Substitutions in an antibody Fv against a bacterial alpha/beta hydrolase

The target was an alpha/beta hydrolase fold-3 domain-containing protein from Bacillota, possibly a single domain of it: MEGYLASDIFFVGDSAGAGIELATMLKIKDEGGMLPAGCVAFSPCTDMTLSSDSLRTRAKADPCTPKGANETYTSYYVGDGDSTHPYASPLFGDLNGLPPIMIHVGNDETLLDDSVRFAEKASKAGVEMHLKVWKGMFHCFPLLAPMFVEATKALDEACLFIREKMFYEERM

The starting Fv, numbered sequentially along its heavy and light chains, was: VH: QVQLVQSGAEVKKPGASVKVSCKASGYTFTYDYINWVRQAPGQGLEWMGLIPMNGVTINYAQKLQGRVTMTTDTSTSTAYMELRSLRSDDTAVYYCARQYLSDYLDYWGQGTLVTVSS VL: DIQMTQSPSSLSASVGDRVTITCKASQNITYLDGWYQQKPGKAPKRLIYSTDNLDSGVPSRFSGSGSGTEFTLTISNLQPEDFATYYCQQELPFRQTFGQGTKLEIK

Computed backbone of the complex, before any changes:
């Protein structure tokens, strides 16, 4: 981004894209680059090993993820590669030093525990981590705004977070 | 049945610390936050901070940064709030309140009176 | 931060009256997270969540409404047990904001 500082950049993504943005931050950190001011992730894919319990316990509740979809996605993304590599599965990376992260995830989605496990690990590593699990909500529900007030609320919270992290530090 | 039971009233001198407990029962601790809210005599409700039971960043009210520590013990389903360097204007009733998923402050503890006097 | 300003700070009313309490946010919010009732010496009790949803066991004479920056709690056919202090509450990302409270007193 020409003419911008890294502190003027914010990552926003959903599902596989959110997983990629988390992995990208790990790669930037590992290469000594300038990290963005923060990240918003909706329902991120963080564990390509598919070891999250919610893949089983939320399978019936998730209206958006067909049976086998997560397995199909991981087979295309990882192929014969190492599914535990941090750039495929950011859950397994060294999360120390990542910028502030906000995650929104539905309670009724198969990727629930990808978010919960990532947030717990990030928080223990000292990352400013904001996880919100939404009662009765599902995979990537914020993208359906304004159809649900919950979706609109999640987007408004994300916008507030972005404003606070990009502009508060510049004014201080 | 969800229930939050707090520790008993305390009398402290200025400069001391107080640690209030909040024991939860009647539900699991998954996806829960315990919020702490205080109320000085004759005053409104003042949010102090929250602590997740399940591994997210602890958030404190900016006014209390540096003086407050919130912890949990998952083996006893108990949350703790410690306020240090007490002043007379810290005299208040201290409440814990549950946040479950996106359900905010649906259950409250009975309150703990902390009196700070010389 | 978002400031929540309640009005009036206090009011007097009689049993059977209809009263309205207003909560104004310093900027647009999608919905108001809660309305709480507190009686002297007691913990607050949630009455309404997400602007207009009554909690279990709350009488239908309580109602909530509003959008954007302005939200109201209405109590119809006021009863003796309704004389209390009322607070609105808004969740910001991982922090809570309360209005300053409205004391409802018997005339």
């Amino acid at each position: 981004m020409e003419g911008y500082l890294a502190s003027d950049i914010f990552f926003v993504g959903d599902s596989a894209g959110a997983g990629i943005e988390l992995a990208t931050m790990l790669k930037i950190k590992d290469e000594g680059g300038m990290l963005p001011a923060g990240c918003v992730a909706f329902s991120p894919c963080t564990d390509m090993t598919l070891s999250s319990d919610s893949l089983r316990t939320r399978a019936k509740a998730d209206p958006c993820t067909p049976k086998g979809a997560n397995e199909t996605y991981t087979s295309y993304y990882v192929g014969d590669g190492d599914s535990t590599h941090p750039y495929a599965s950011p859950l397994f990376g060294d999360l120390n030093g990542l910028p502030p992260i906000m995650i929104h995830v539905g309670n009724d989605e198969t990727l629930l525990d990808d978010s919960v496990r990532f947030a717990e690990k990030a928080s223990k590593a000292g990352v400013e981590m904001h996880l919100k699990v939404w009662k009765g909500m599902f995979h990537c529900f914020p993208l359906l705004a304004p159809m649900f007030v919950e979706a609109t609320k999640a987007l408004d919270e994300a916008c507030l977070f972005i404003r606070e992290k990009m502009f508060y530090e510049e004014r201080m | 049945q969800v229930q939050l039971v707090q520790s008993g009233a305390e009398v402290k001198k200025p400069g001391a610390s107080v640690k209030v407990s909040c024991k939860a029962s009647g539900y699991t601790f998954t996806y829960d936050y315990i919020n702490w809210v205080r109320q000085a005599p004759g005053q409104g409700l003042e949010w102090m901070g929250l602590i997740p039971m399940n591994g997210v960043t602890i958030n404190y009210a900016q006014k209390l940064q540096g003086r407050v520590t919130m912890t949990t013990d998952t083996s006893t389903s108990t949350a703790y709030m410690e306020l240090r360097s007490l002043r007379s204007d810290d005299t208040a009733v201290y409440y814990c309140a549950r946040q479950y998923l996106s359900d905010y402050l649906d259950y409250w503890g009975q309150g703990t009176l902390v009196t700070v006097s010389s | 931060d978002i400031q929540m300003t309640q009005s009036p700070s206090s009011l007097s009313a009689s049993v059977g009256d209809r009263v309205t309490i207003t909560c104004k946010a310093s900027q647009n919010i999608t919905y108001l997270d809660g309305w709480y009732q507190q009686k002297p010496g007691k913990a607050p009790k949630r009455l309404i969540y997400s602007t207009d949803n009554l909690d279990s066991g709350v009488p239908s004479r309580f109602s909530g409404s509003g959008s954007g920056t302005e939200f109201t709690l209405t109590i119809s056919n006021l009863q003796p047990e309704d004389f209390a202090t009322y607070y609105c509450q808004q969740e910001l990302p991982f922090r809570q904001t309360f209005g300053q409270g409205t004391k409802l007193e018997i005339k």

All structures and binding effects were computed rather than measured, and they may be mistaken.

For the variant with heavy L101T and Y104L in CDR-H3 and light T30I in CDR-L1, predicted affinity improved. Heavy Thr101 kept the packing on target Val133 but left Lys135, and heavy Leu104 gave up the tyrosine's hydrogen bond to target Lys132. Light Ile30 packed on target Thr152, Lys153 and Asp156, where threonine had hydrogen-bonded to Asp156. Nonpolar packing may have suited this helix face, although no substitution could be credited alone. All three entered the parent sequence, the best design so far.

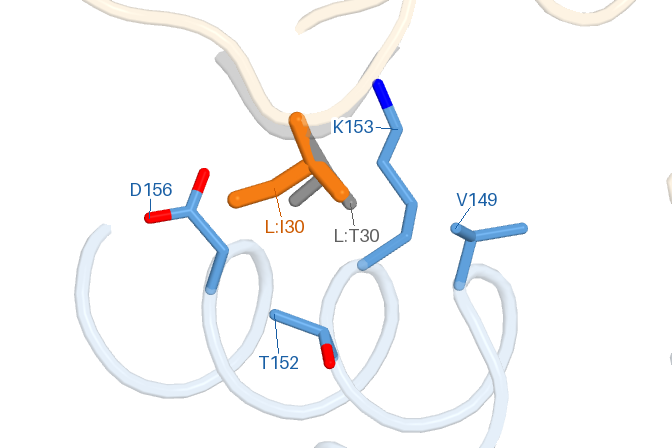
Light T30I beside target Thr152, Lys153 and Asp156, with the old side chain gray, the new one orange and target residues blue. Only one of the repeated predictions is pictured each time, with dashes for its possible hydrogen bonds; the text follows the consensus of the predictions, so the two can differ.

Heavy S102F with light Y31E and R95K left the modelled hold on the target far looser, and no reliable pose emerged. In the parent, heavy Ser102 had hydrogen-bonded to the backbone of target Val133 and Lys135 while resting on Trp134. Light Tyr31 had packed on target Val149 and Lys153, and light Arg95 had paired with target Glu164. A phenyl ring might have crowded the close backbone approach, but any of these changes could have contributed.

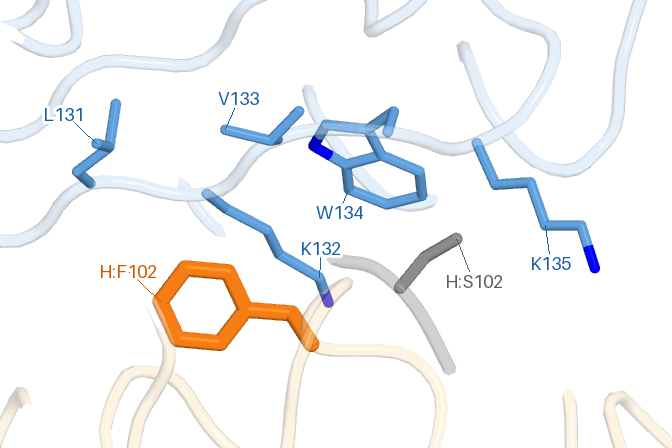
Heavy S102F, laid onto the earlier design's pose, near target Val133, Trp134 and Lys135.

Heavy T101N and S102M with light R95Y sent predicted binding sharply downward. With no dependable pose, the new contacts were unknown. Like the previous variant, this one enlarged heavy Ser102 and replaced light Arg95, so the two suspects could not be separated.

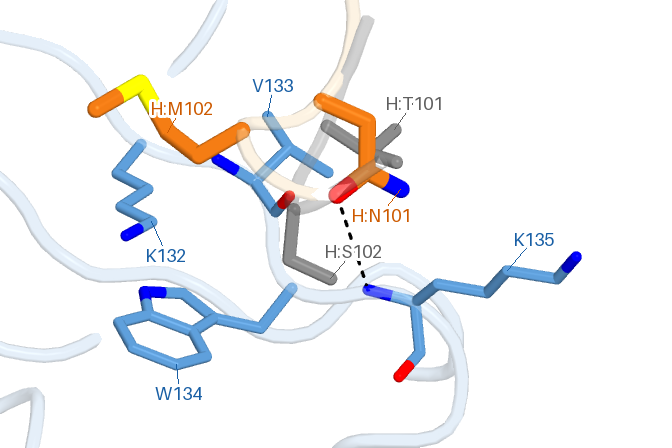
Heavy S102M and T101N near target Lys132, Val133, Trp134 and Lys135.

The variant with heavy S102V and light I30Y was predicted to perform worse than the parent. Light Tyr30 touched the same target residues as isoleucine. Heavy Val102 kept the backbone hydrogen bond to target Val133 and added packing, but lost the bond to Lys135. Since light Arg95 was intact here, the result strengthened the inference that heavy position 102 disfavored bulk.

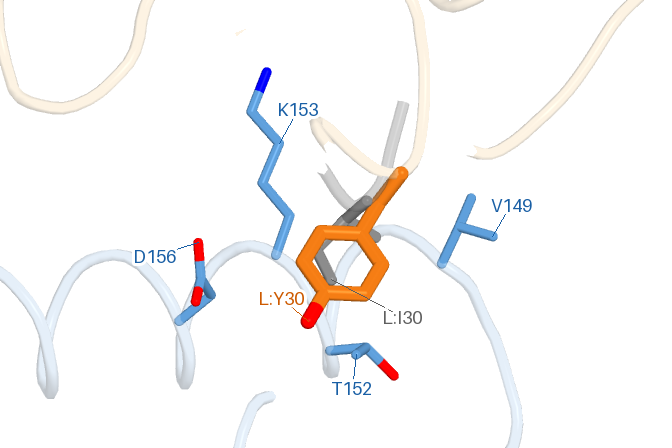
Light I30Y against target Val149, Thr152, Lys153 and Asp156.

With heavy V56P in CDR-H2 and light P93L in CDR-L3, computed affinity rose. Heavy Pro56 packed on target Ser123, where valine had made a backbone hydrogen bond. Light Leu93 retained the packing on target Glu157 and Leu160 and added a backbone hydrogen bond to Glu157, plausibly because leucine has the amide hydrogen that proline lacks. Nearby, light Glu91 gained a salt bridge to target Lys153. Both substitutions were carried forward.

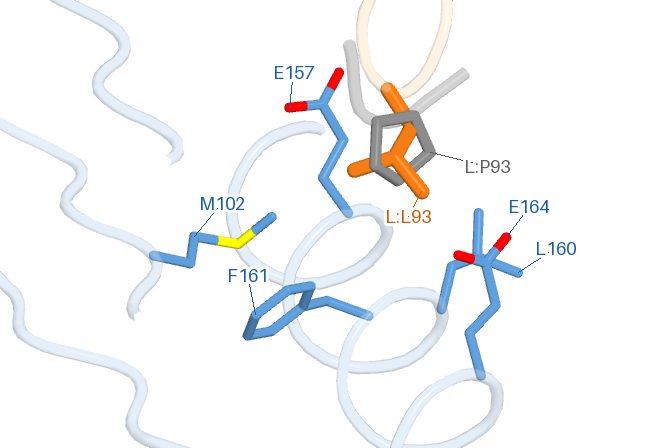
Light P93L near target Glu157, Leu160 and Phe161.

Heavy T57R and L104I left the predicted hold about as it was. In CDR-H2, heavy Arg57 exchanged threonine's hydrogen bond to the backbone of target Met129 for a salt bridge to Glu128 and a hydrogen bond to His130. Heavy residue 104 remained out of steady contact. The new charge pair brought no net gain, and the parent was retained.

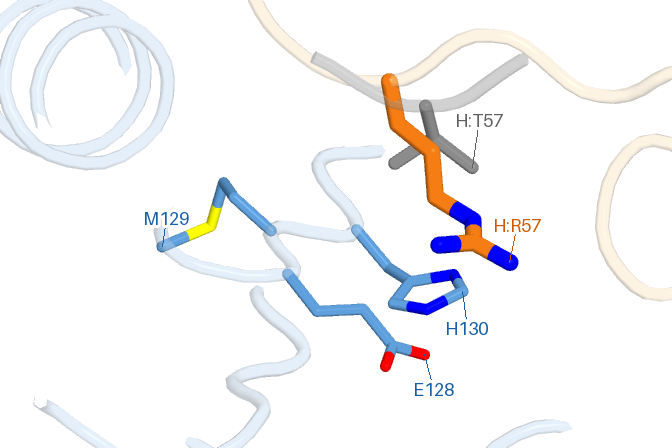
Heavy T57R beside target Glu128, Met129 and His130.

For heavy Y31W in CDR-H1 together with light E91L, the predicted trend in binding was downward. Heavy Trp31 spread from target Val116 onto Ala119, Glu120, Ser123 and Leu131, leaving Val133. Light Leu91 kept a backbone hydrogen bond to target Lys153 but lost glutamate's salt bridges to Lys132 and Lys153. Leaving these lysines without that acidic partner probably cost more than the broader packing returned.

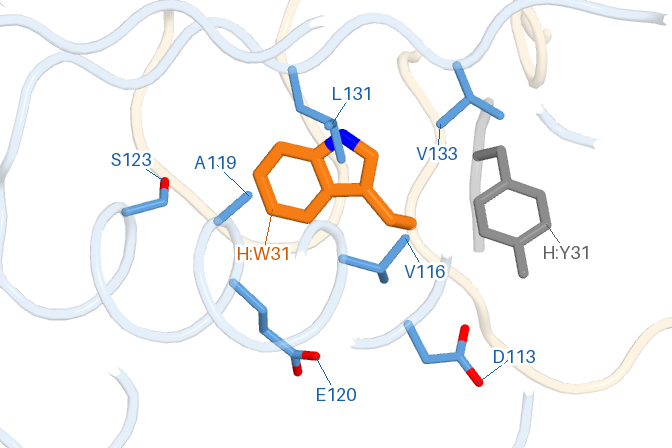
Heavy Y31W near target Val116, Ala119, Glu120, Ser123 and Leu131.

The light Y31F, Y49R and L93T variant performed on par with the parent in the prediction. Light Phe31 packed on target Val149 and Lys153 as tyrosine had, suggesting that the hydroxyl was dispensable. Light Arg49, in the framework, put a like charge near target Lys135, which tyrosine had only grazed. Light Thr93 lost target Leu160 but kept the backbone bond to Glu157. None was adopted.

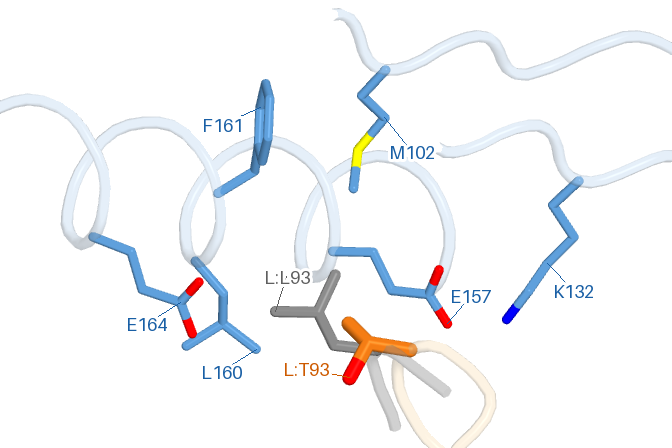
Light L93T near target Glu157 and Leu160.

With heavy T57V and S102G, modelled affinity held steady. Heavy Val57, lacking a hydroxyl, lost the bond to target Met129. Heavy Gly102 gave up the contacts with target Trp134 and Lys135 but preserved the backbone pairing with Val133. Smallness thus seemed to matter more at this position than serine's hydroxyl. The parent stayed unchanged.

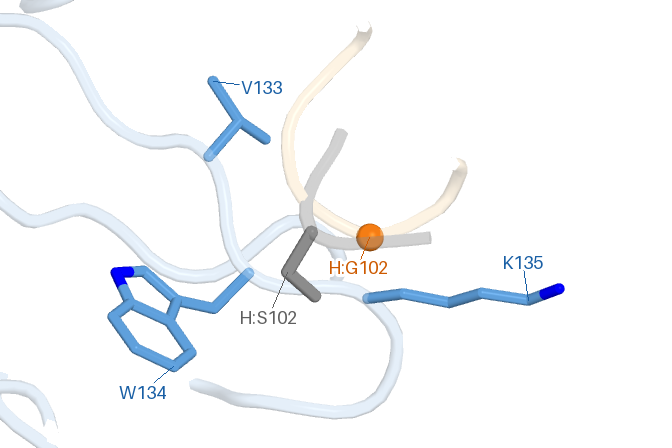
Heavy S102G beside target Val133, Trp134 and Lys135.

Heavy T57Y and T101W with light Y31R made the computed hold neither tighter nor looser. Heavy Tyr57 traded the bond to target Met129 for packing on Glu128 and His130, and heavy Trp101 reached beyond target Val133 to Asn107 and Lys135. Light Arg31 left target Val149 and lay against Lys153 despite their like charges. Gains and losses may have cancelled, and nothing was kept.

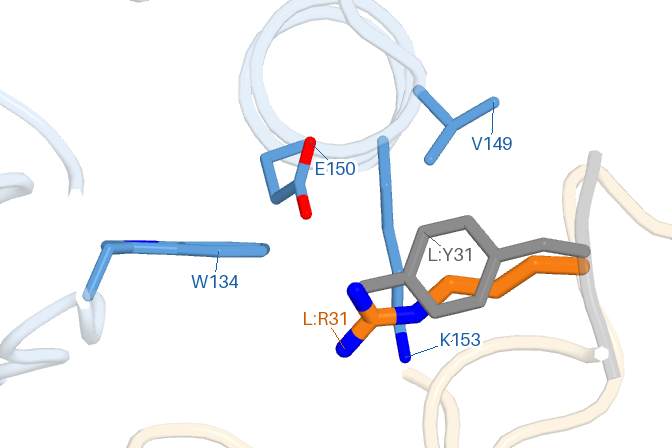
Light Y31R near target Val149, Glu150 and Lys153.

Heavy Y33T with light Y31V and L93F moved predicted binding in neither direction. In CDR-H1, heavy Thr33 lost tyrosine's hydrogen bond to the backbone of target Leu131, while light Val31 retained only target Val149. Light Phe93 left target Leu160 for Met102, His130 and Phe161, still bonding to Glu157 through its backbone. That bond had therefore survived with quite different side chains. The parent again stood.

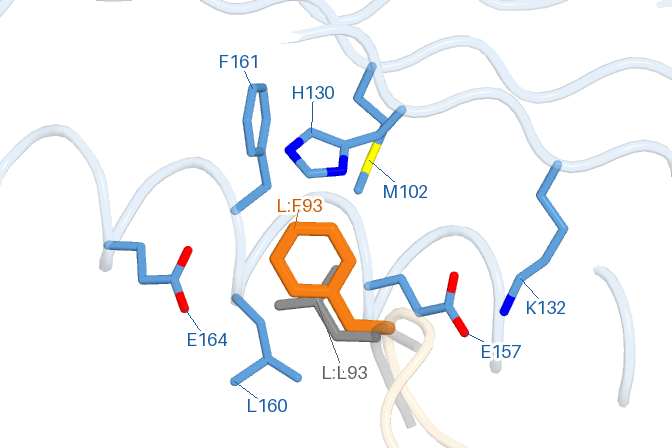
Light L93F among target Met102, His130, Glu157 and Phe161.

The variant with heavy Y33V and G55L and light F94I was expected to bind about as well as the parent. Heavy Val33 also lost the bond to target Leu131, and light Ile94 lost phenylalanine's packing on target Lys132. Heavy Leu55 reached target Glu120, where glycine had merely brushed Ser123. Neither lost contact appeared essential, and the variant was set aside.

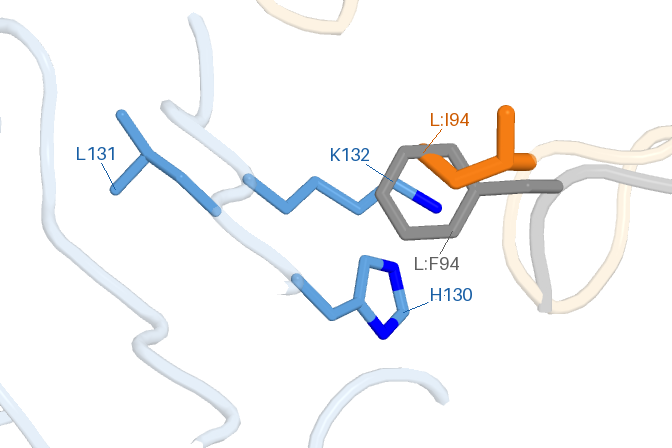
Light F94I near target His130, Leu131 and Lys132.

For the light Y31E and D33G variant, predicted affinity declined steeply. Light Glu31 still touched target Val149, but it left Lys153 and brought a negative charge close to Glu150. Light Gly33 abolished aspartate's salt bridge to target Lys153. Repulsion and a lost charge pair were both plausible causes. Phenylalanine, arginine and valine had been tolerated at light position 31, whereas both variants with glutamate there fared badly.

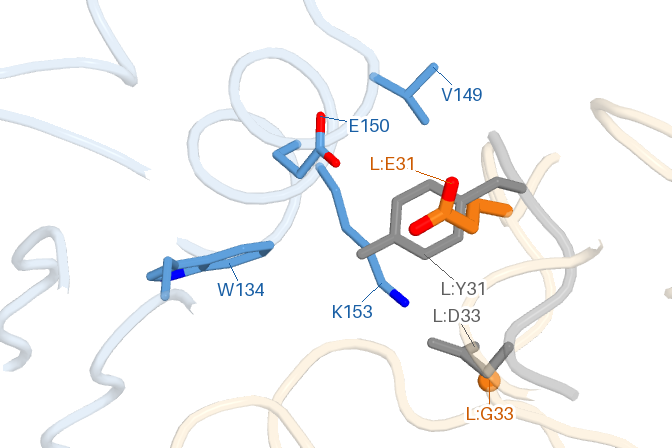
Light Y31E and D33G near target Val149, Glu150 and Lys153.

Heavy D103N with light F94L left the modelled hold essentially unchanged. Heavy Asn103 still packed on target Lys135 without aspartate's salt bridge, and light Leu94 took over the ring's packing on target Lys132. The charge pair at Lys135 apparently contributed little, perhaps because water competed for it. The parent was kept.

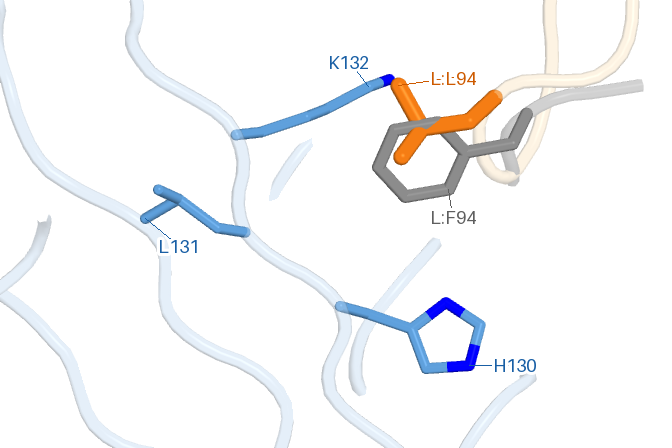
Light F94L beside target His130, Leu131 and Lys132.

Heavy P56Q and T57W produced no clear shift in predicted binding. Heavy Gln56 replaced the packing on target Ser123 with a hydrogen bond to the backbone of Lys124. Heavy Trp57 gave up target Met129 and lay on Glu128 and His130, as tyrosine had. This part of CDR-H2 seemed to accept varied chemistry, and neither change was retained.

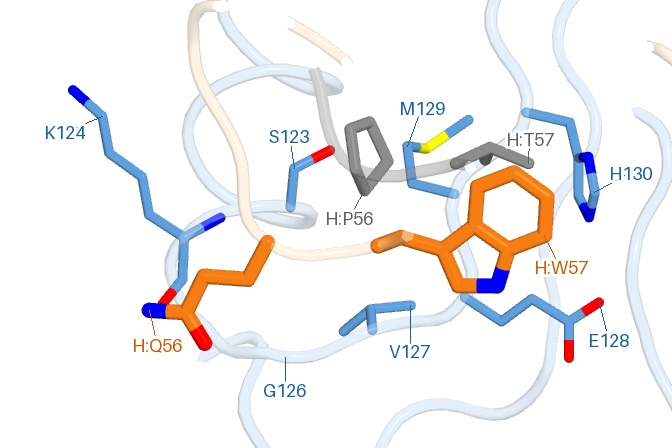
Heavy P56Q and T57W near target Ser123, Lys124, Glu128 and His130.

The heavy Y33S and T57R variant was predicted to outperform the parent. Heavy Ser33 lost the bond to target Leu131, and heavy Arg57 left target Met129 to pack on His130, this time without a salt bridge. Heavy Pro56 moved from packing on target Ser123 to Ala119, and heavy Tyr31 gained packing on target Leu112 and a hydrogen bond to Asp113. The contacts did not fully explain the gain, since those of heavy Tyr31 had also appeared in neutral variants. Arginine at heavy position 57 and smaller residues at 33 had brought no benefit separately, so the combination may have mattered. Both joined the parent sequence.

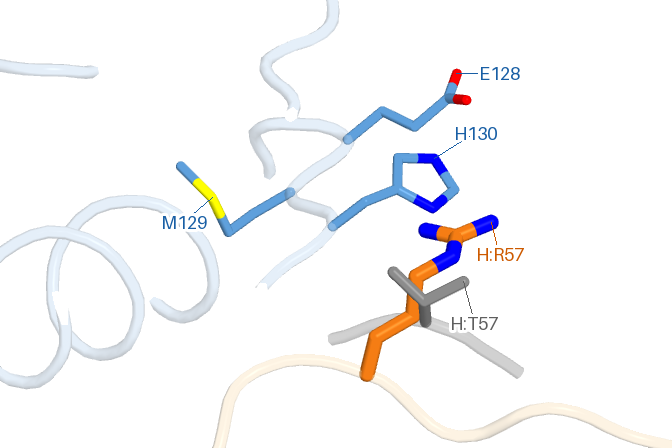
Heavy T57R near target Glu128, Met129 and His130.

With heavy Y31E and P56V, computed affinity remained level. Heavy Glu31 lost tyrosine's contacts with target Leu112, Asp113 and Val116. Heavy Val56 packed on target Ala119, Met129 and Leu131 as proline had, adding Glu120 but losing a backbone bond to Ser123. Even the ring at heavy position 31 thus appeared replaceable, and the parent was retained.

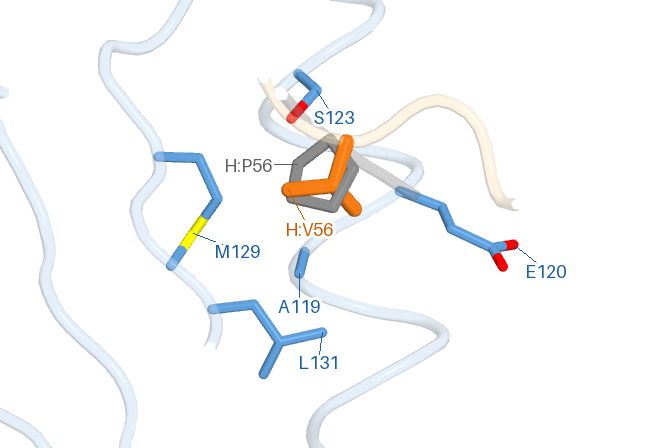
Heavy P56V among target Ala119, Glu120, Ser123, Met129 and Leu131.

The best design carried heavy Y33S, V56P, T57R, L101T and Y104L with light T30I and P93L. It had a confidently modelled interface and was predicted to bind far better than the starting Fv.

Its sequence was: VH: QVQLVQSGAEVKKPGASVKVSCKASGYTFTYDSINWVRQAPGQGLEWMGLIPMNGPRINYAQKLQGRVTMTTDTSTSTAYMELRSLRSDDTAVYYCARQYTSDLLDYWGQGTLVTVSS VL: DIQMTQSPSSLSASVGDRVTITCKASQNIIYLDGWYQQKPGKAPKRLIYSTDNLDSGVPSRFSGSGSGTEFTLTISNLQPEDFATYYCQQELLFRQTFGQGTKLEIK

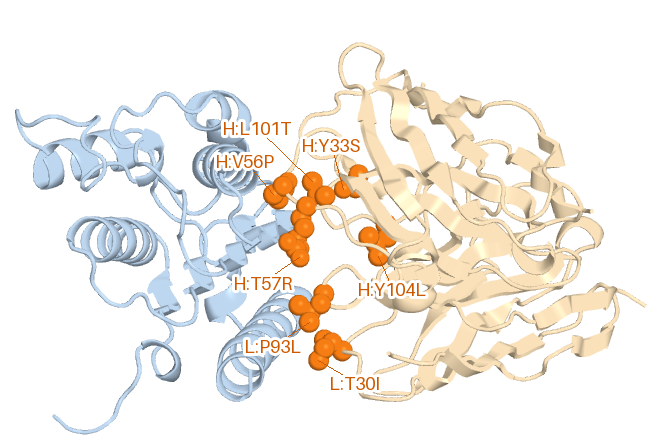
The final complex, with the target pale blue, the binder pale orange and the side chains that differ from the start shown as orange spheres.

Overall, the predictions favored a binder anchored on the target strand around Val133 and the helix around Lys153. At the strand, they favored serine or glycine at heavy position 102, close enough to pair with the backbone of target Val133. At the helix, they favored acidic light Asp33 and Glu91 facing target Lys153, with Glu91 also reaching Lys132. The preferred packing residues were light Ile30 and Tyr31 over target Val149 to Lys153, and a non-proline residue such as leucine at light position 93, able to bond to target Glu157 through its backbone.

Heavy Tyr31, Pro56 and Arg57 completed the interface around target Val116, Ala119 and His130. These positions tolerated variety, although the best prediction combined heavy Arg57 with a small heavy Ser33. The predictions disfavored bulk at heavy position 102, an acid at light position 31 near target Glu150, and removal of either acidic partner of target Lys153, while replacing light Arg95 remained suspect. Because substitutions were always combined, each preference was an inference, and broader packing alone gave no assurance of tighter predicted binding.